# Side-chain replacements in an antibody against a glycolate utilization protein

The antibody Fv covered a patch of a glycolate utilization protein made of helical segments and neighboring loops, where acidic side chains lay among aromatic and aliphatic ones. All structures and binding changes here were computed, and none was measured in the lab.

Target: MITARTAQHVLAVAADRAATVGVPVNIAVLDAGAHLKAFIRMDGAVLGSIDVAMRKARTAVLFETTSEAVWDYCKPGAPAHALELTNGGLAPFAGGIPLKGPNGETLGAVGISGGTVSQDLEIAQAAVEAFDP

Starting Fv: VH: EVQLQESGPSLVKPSQTLSLTCSVTGDSVKRGVWSWIRKFPGNKLEYMGYILRMGGTDYHPSLKSRISITRDTSKNQYYLQLNSVTTEDTATYYCASDVSGVWGAGTTVTVSS VL: DIVLTQSPATLSVTPGDSVSLSCRASQSVEERLHWYQQKSHESPRLLIKYVSYRLSGIPSRFSGSGSGTDFTLSINSVETEDFGMYFCQQSESGPATFGGGTKLEIK

Modelled complex:
């Protein structure tokens, strides 16, 4: 179970990396039930990315994989084409990464949005590396 | 860390079925995207197909009639079966985690009489 | 199928030179373009995801750029360990496809 203290640490590491990258982002941490545990909007972050950050993390929790990997489920011609229209809308692009426990179980996820897809991914990866279950 | 290892025959006769196993440690084959890729003589890479969390598969159109990718989650393995091979199927075969970007060491399969 | 065309097929350079490798897609792959390195007798190694995200452990002399259909891998000051094959790969549309590769070799 992700605690508020752990979620705040993940947020702080993500925000620090975003400052180093030079892009303000929205940062969401969800728990294993895909409920919002912690969130920060950095000053100057795009408002439209508030929901996107949360949906990236939600996508990662619900499918127990990175948000970008879900594209292979739902892209045209894939076995679950149009899956991204379910669950209130998914974000099948980079920036959402599961927070995993010692047995590989999904304890939650971080979601980053506000930069390019590669910037969001860099920030998300740094946040995940700070997670200590 | 994720590790993948291919195993299977190095020589298969034309018209037979090529069967390979990918053994995975450090992650579960029931999650993510697990693929087979092959490299032909001459360094051309071909993405053969993958298997998803729910067991769905997608295959290269040129292979659809003769390829099967399956898995055994209790053994944490997934498999390639390629039917009716010809000498044009001679290649080095890799299994890979698309999520982590980690590939196995590869296994060279020669199709020859 | 989306065709990825890599150019040049071969680059012959001296260590210390800076190089650019091109990958052109037959239709837009958005930002779902990735770069692999394969050295002799090794399996391919993912260098860069999503155009410009460099994986952990990959030297900063590697960088990627581009969007849509035109992509570039740049190597500043090539080192002797960098010689080998480089492949681009798209994951936008099934089936995923690879470019034909660029061989980076010592002059």
């Amino acid at each position: 179970m992700i605690t508020a203290r752990t979620a705040q640490h993940v947020l702080a590491v993500a925000a620090d990396r975003a400052a180093t990258v030079g892009v303000p982002v929205n940062i969401a941490v969800l728990d294993a039930g895909a409920h919002l545990k912690a969130f920060i909007r950095m000053d100057g972050a795009v408002l439209g990315s508030i929901d996107v950050a949360m949906r990236k993390a939600r996508t990662a929790v619900l499918f127990e994989t990175t948000s970008e990997a879900v594209w292979d489920y739902c892209k045209p011609g894939a076995p679950a084409h149009a899956l991204e229209l379910t669950n209130g809308g998914l974000a099948p692009f980079a920036g959402g990464i599961p927070l995993k426990g010692p047995n590989g179980e999904t304890l939650g996820a971080v979601g980053i949005s506000g930069g390019t897809v590669s910037q969001d991914l860099e920030i998300a990866q740094a946040a995940v590396e700070a997670f200590d279950p | 860390e994720v590790q993948l290892q291919e195993s299977g025959p190095s020589l298969v006769k034309p018209s037979q079925t090529l069967s390979l196993t990918c053994s995975v440690t450090g992650d579960s084959v029931k999650r993510g995207v697990w693929s087979w890729i092959r490299k032909f003589p001459g360094n051309k890479l071909e993405y053969m197909g993958y298997i998803l969390r729910m067991g769905g598969t997608d295959y290269h159109p040129s292979l659809k009639s003769r390829i099967s990718i399956t898995r055994d989650t209790s053994k944490n393995q997934y498999y390639l079966q390629l039917n009716s091979v010809t000498t044009e199927d001679t290649a080095t075969y890799y299994c890979a985690s698309d999520v982590s970007g980690v590939w196995g060491a590869g296994t060279t399969v020669t199709v020859s009489s | 199928d989306i065709v990825l065309t890599q150019s040049p097929a071969t680059l012959s350079v001296t260590p210390g030179d800076s190089v650019s490798l091109s990958c052109r897609a037959s239709q837009s792959v958005e930002e779902r373009l990735h770069w692999y390195q394969q050295k002799s007798h090794e399996s391919p190694r993912l260098l860069i995801k999503y155009v410009s995200y460099r994986l952990s452990g990959i030297p900063s002399r590697f960088s990627g750029s581009g969007s849509g259909t035109d992509f570039t891998l740049s190597i500043n000051s090539v080192e002797t360990e960098d010689f080998g094959m480089y492949f681009c790969q798209q994951s936008e549309s099934g089936p995923a496809t690879f470019g034909g590769g660029t061989k980076l070799e010592i002059k």

Numbering is sequential along each chain. Antibody residues are marked heavy or light, and unmarked residues belong to the target.

## 1. Heavy R53I

The complex bearing heavy R53I was predicted to be tighter than the starting one. In CDR-H2, arginine had formed a salt bridge with E64 and rested against Y73. Isoleucine packed against F63 and E64 instead, while heavy V33 gained contact with A69. A compact nonpolar group probably suited this aromatic edge better than a long charged one. This became the running best.

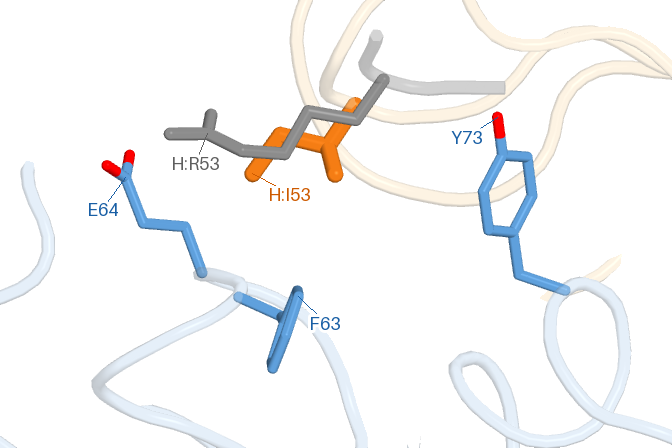
Heavy R53I near F63, E64 and Y73, with the old side chain gray, the new one orange and target residues blue. These views use one predicted model apiece and draw its polar contacts as dashes; the text follows the consensus of the predictions, so the two can differ.

## 2. Light S91E

In silico, the light S91E variant's affinity declined sharply relative to the running best. This CDR-L3 position kept its backbone hydrogen bond to W71, and light G94 gained one to K75. However, the new carboxylate sat close to D72, so repulsion was the likely cost. Serine stayed.

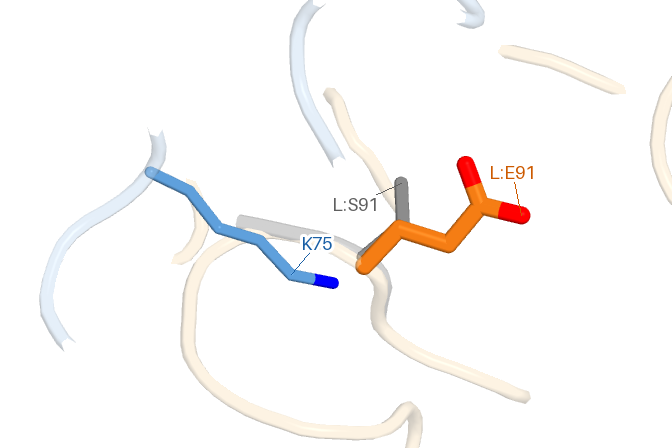
Light S91E with target K75.

## 3. Light Y53T

With light Y53T, the antibody was predicted to rank far below the running best as a binder. The CDR-L2 tyrosine had lain across S118, L121 and E122 on a target helix. The variant could not be placed reliably, so its contacts were unknown, but threonine was presumably too short to cover that surface. Tyrosine was retained.

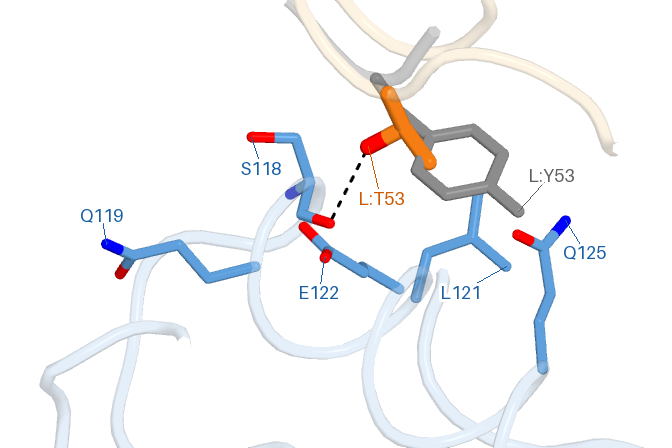
Light Y53T with S118, Q119, L121, E122 and Q125.

## 4. Heavy V33N

Following heavy V33N, predicted binding was enhanced. Valine in CDR-H1 had simply leaned on A69, whereas asparagine hydrogen-bonded to the A69 backbone and to D72. Heavy Y50 also switched its hydrogen bond from the D72 backbone to K75. A neutral amide can satisfy an acid without adding charge, which plausibly explained the gain. The replacement joined the running best.

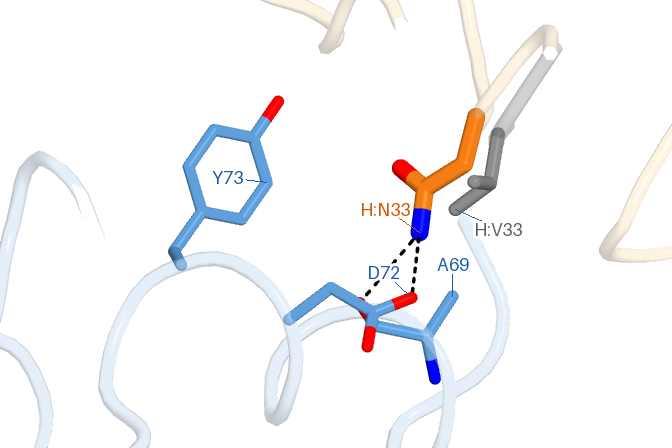
Heavy V33N with A69, D72 and Y73.

## 5. Light S93A

Per the model, light S93A moved binding neither up nor down. Serine and alanine both only grazed K75 from CDR-L3, suggesting that the hydroxyl contributed little. The replacement was not kept.

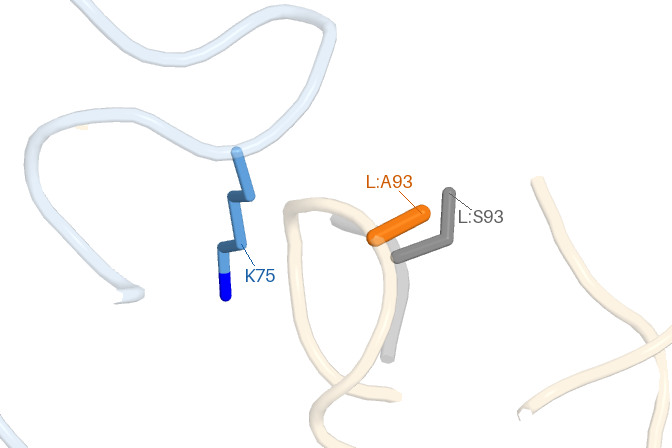
Light S93A with target K75.

## 6. Light E92W

With light E92W, the modelled antibody appeared to bind less tightly than the running best. The backbone hydrogen bond from CDR-L3 to W71 survived, and the new indole added packing against W71. These contacts did not explain the decline. Glutamate stayed.

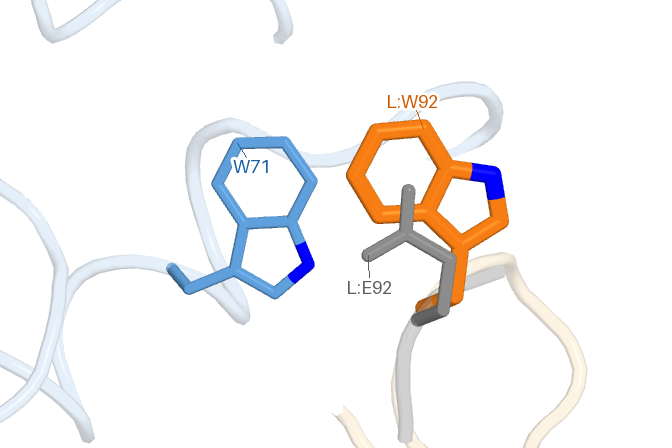
Light E92W with target W71.

## 7. Heavy D98N/light S52A

The complex bearing heavy D98N/light S52A was computed to be tighter than with the running best. In CDR-H3, aspartate had placed a negative charge near D72, which the neutral asparagine only brushed. In CDR-L2, alanine gave up serine's hydrogen bond to S118 and stayed in slight contact. Relief of repulsion was a plausible reason for the gain, but neither replacement was tried alone. Both were carried forward.

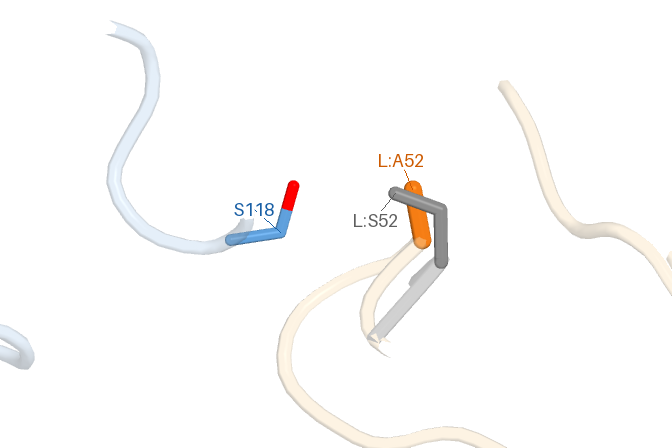
Light S52A with target S118.

## 8. Light S93A

In silico, the affinity of light S93A on this updated background was on par with the running best. Either side chain merely skimmed K75 and P76, and heavy L52 lost its packing against D72 without evident cost. Serine again remained.

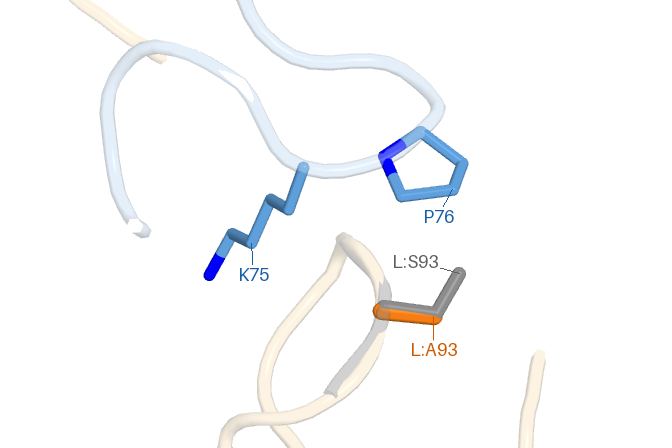
Light S93A with K75 and P76.

## 9. Heavy G32D/light S91D

With heavy G32D/light S91D, the antibody was expected to rank below the running best. Heavy position 32, in CDR-H1, hardly reached T65 before or after, although heavy I53 gained packing there. Light D91 lost the backbone hydrogen bond to W71 and brought a negative charge near D72, while light R32 lost its bond to the P92 backbone. Repulsion would fit the light S91E result, but the two replacements could not be separated. Neither was kept.

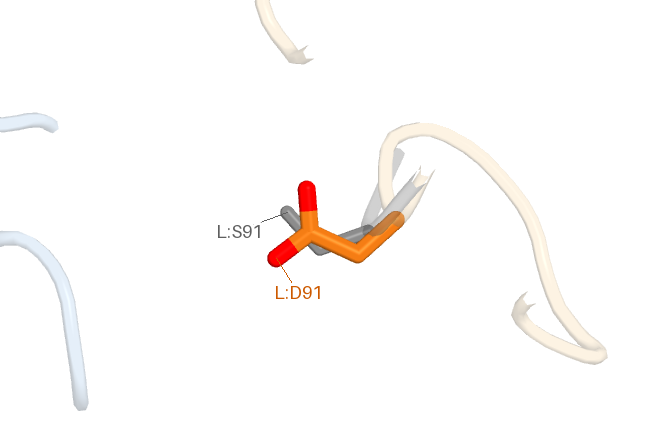
Light S91D, with no target residue close enough to be drawn.

## 10. Light R32I

Following light R32I, computed binding was reduced. Isoleucine preserved the CDR-L1 packing against W71 but could not reproduce arginine's hydrogen bond to the P92 backbone. Elsewhere, light Y50 gained a hydrogen bond to E68, light S93 packed against P76, and heavy L52 lost its packing on D72. The position seemed to need a polar tip as well as a nonpolar stem, and arginine stayed.

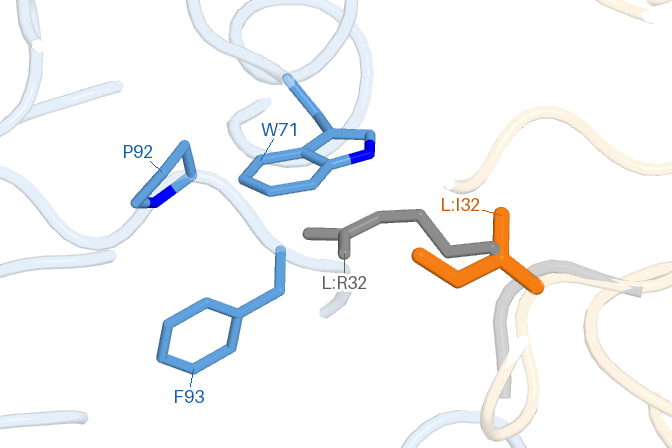
Light R32I with W71, P92 and F93.

## 11. Light Y53F/S91D

Per the model, binding after light Y53F/S91D moved steeply downward. Phenylalanine still covered S118, L121 and E122, and light R32 gained a hydrogen bond to the E68 backbone. Light D91 again lost the bond to W71 and sat near D72. The acid was the likelier culprit, given light S91E, though a role for the missing tyrosine hydroxyl could not be excluded. Both were dropped.

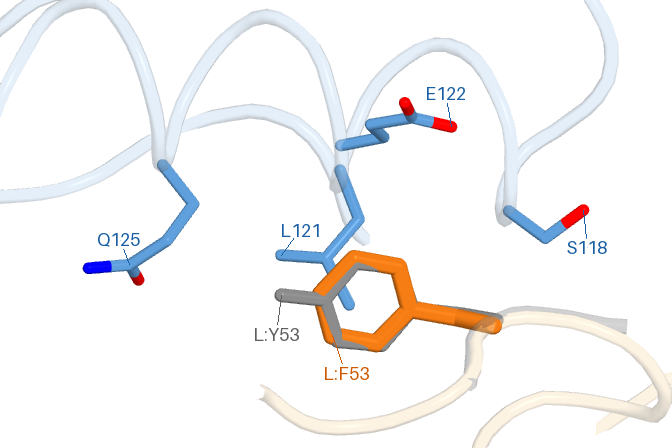
Light Y53F with S118, L121, E122 and Q125.

## 12. Heavy I53P

With heavy I53P, the antibody appeared in the model to bind just as tightly as the running best. By now, isoleucine was packing against Y73 and bonding to it through the backbone, and proline kept only the packing. Heavy R31 lost a salt bridge with E64, and the heavy Y50 hydrogen bond returned from K75 to the D72 backbone. Compact nonpolar contact apparently sufficed here. Isoleucine was retained.

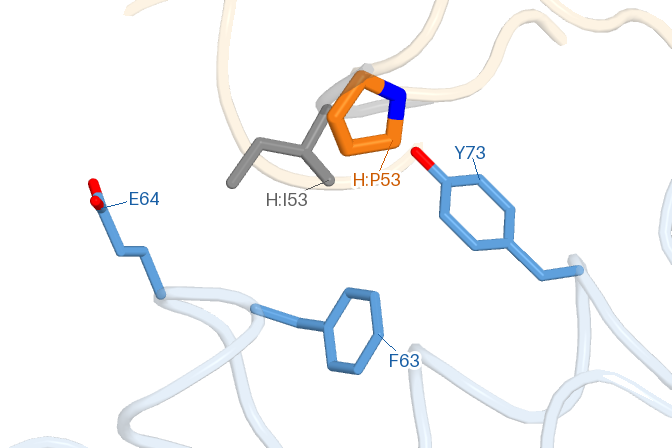
Heavy I53P with F63, E64 and Y73.

## 13. Heavy L52P/V99L

The complex bearing heavy L52P/V99L was predicted to be looser than with the running best. Leucine in CDR-H2 had packed against D72 and Y73, whereas proline kept only Y73. In CDR-H3, valine had grazed T65, T66 and A69, and the larger leucine settled against T66. Heavy R31 and heavy Y50 shifted just as with heavy I53P, where no penalty was predicted. Reduced coverage, a constrained loop or the added bulk could each have contributed. Neither replacement was kept.

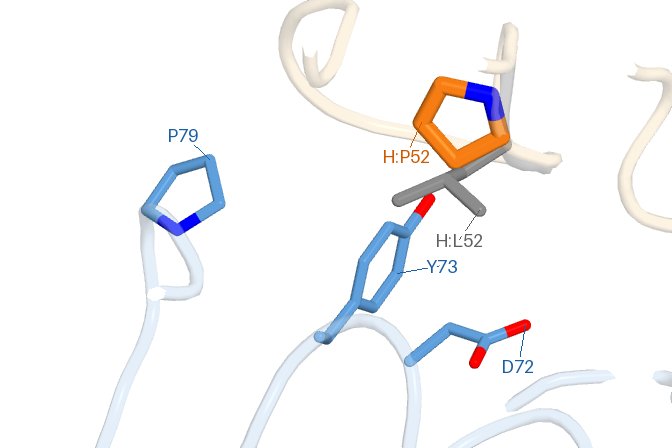
Heavy L52P with D72, Y73 and P79.

## 14. Heavy D58L

In silico, the heavy D58L variant's affinity matched the running best. The CDR-H2 aspartate had rested on P79, while leucine only skirted K75, G77 and A78. Heavy Y50 traded its K75 hydrogen bond for packing and bonded to the D72 backbone, and heavy I53 lost its backbone bond to Y73. This edge seemed tolerant of rearrangement. Aspartate stayed.

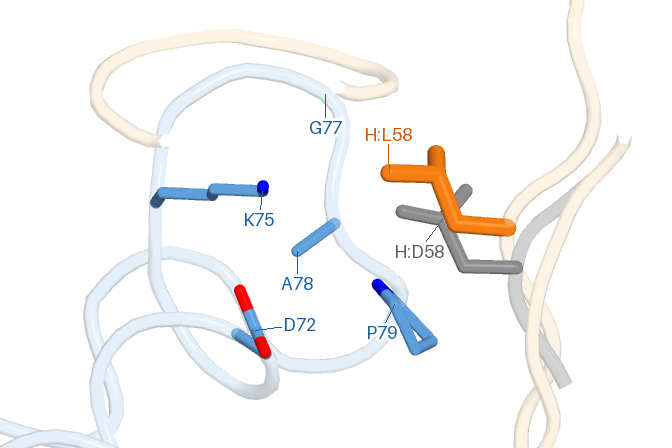
Heavy D58L with D72, K75, G77, A78 and P79.

## 15. Light K49L

With light K49L, the antibody was predicted to rank far below the running best. This framework lysine had formed a salt bridge with E68 and packed against L121, and leucine kept only the packing. Light R32 picked up a salt bridge with E68 and light Y50 a hydrogen bond to it, evidently without compensating. The exact placement of the positive charge probably mattered, and lysine stayed.

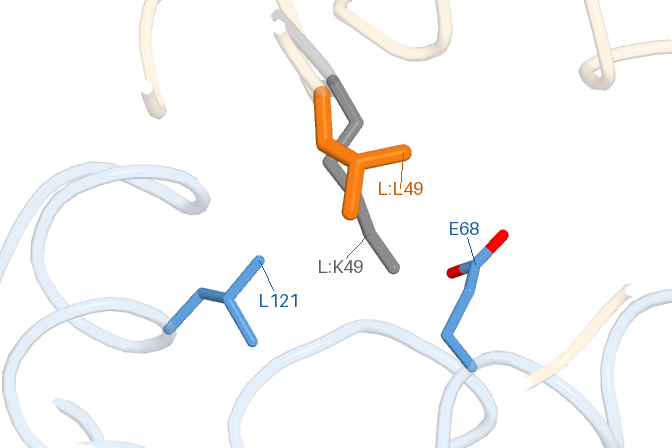
Light K49L with E68 and L121.

## What this target wants from a binder

The best design carried heavy V33N/R53I/D98N and light S52A. It was predicted to bind far better than the start, with a confidently modelled interface.

Final Fv: VH: EVQLQESGPSLVKPSQTLSLTCSVTGDSVKRGNWSWIRKFPGNKLEYMGYILIMGGTDYHPSLKSRISITRDTSKNQYYLQLNSVTTEDTATYYCASNVSGVWGAGTTVTVSS VL: DIVLTQSPATLSVTPGDSVSLSCRASQSVEERLHWYQQKSHESPRLLIKYVAYRLSGIPSRFSGSGSGTDFTLSINSVETEDFGMYFCQQSESGPATFGGGTKLEIK

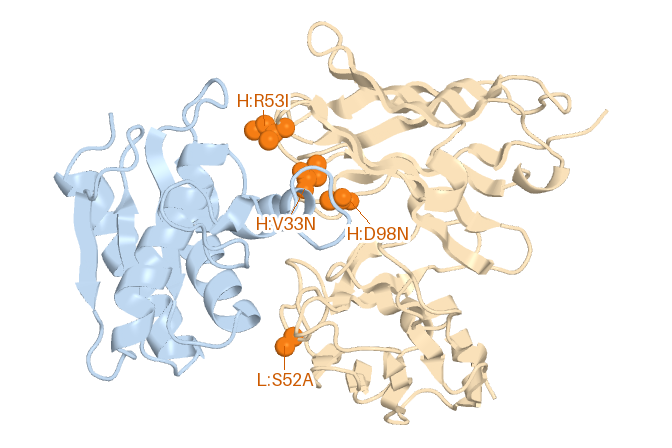
The final complex, with the target pale blue, the antibody pale orange and side chains that differ from the start as orange spheres.

The predictions favored treating the target's acids individually. E68 wanted the positive charge of light K49. D72 suited neutral polar neighbors, namely a hydrogen-bonding asparagine at heavy 33, serine at light 91 and possibly asparagine at heavy 98. The salt bridges to E64 seemed dispensable.

They also favored a large aromatic at light 53 over S118, L121 and E122, arginine at light 32 spanning W71 and the P92 backbone, and a compact nonpolar residue at heavy 53 beside Y73. Light 93 and heavy 58 tolerated the replacements tried.

The main things the predictions argued against were an acid at light 91, a short side chain at light 53, purely nonpolar substitutes for light K49 or light R32, and tryptophan at light 92.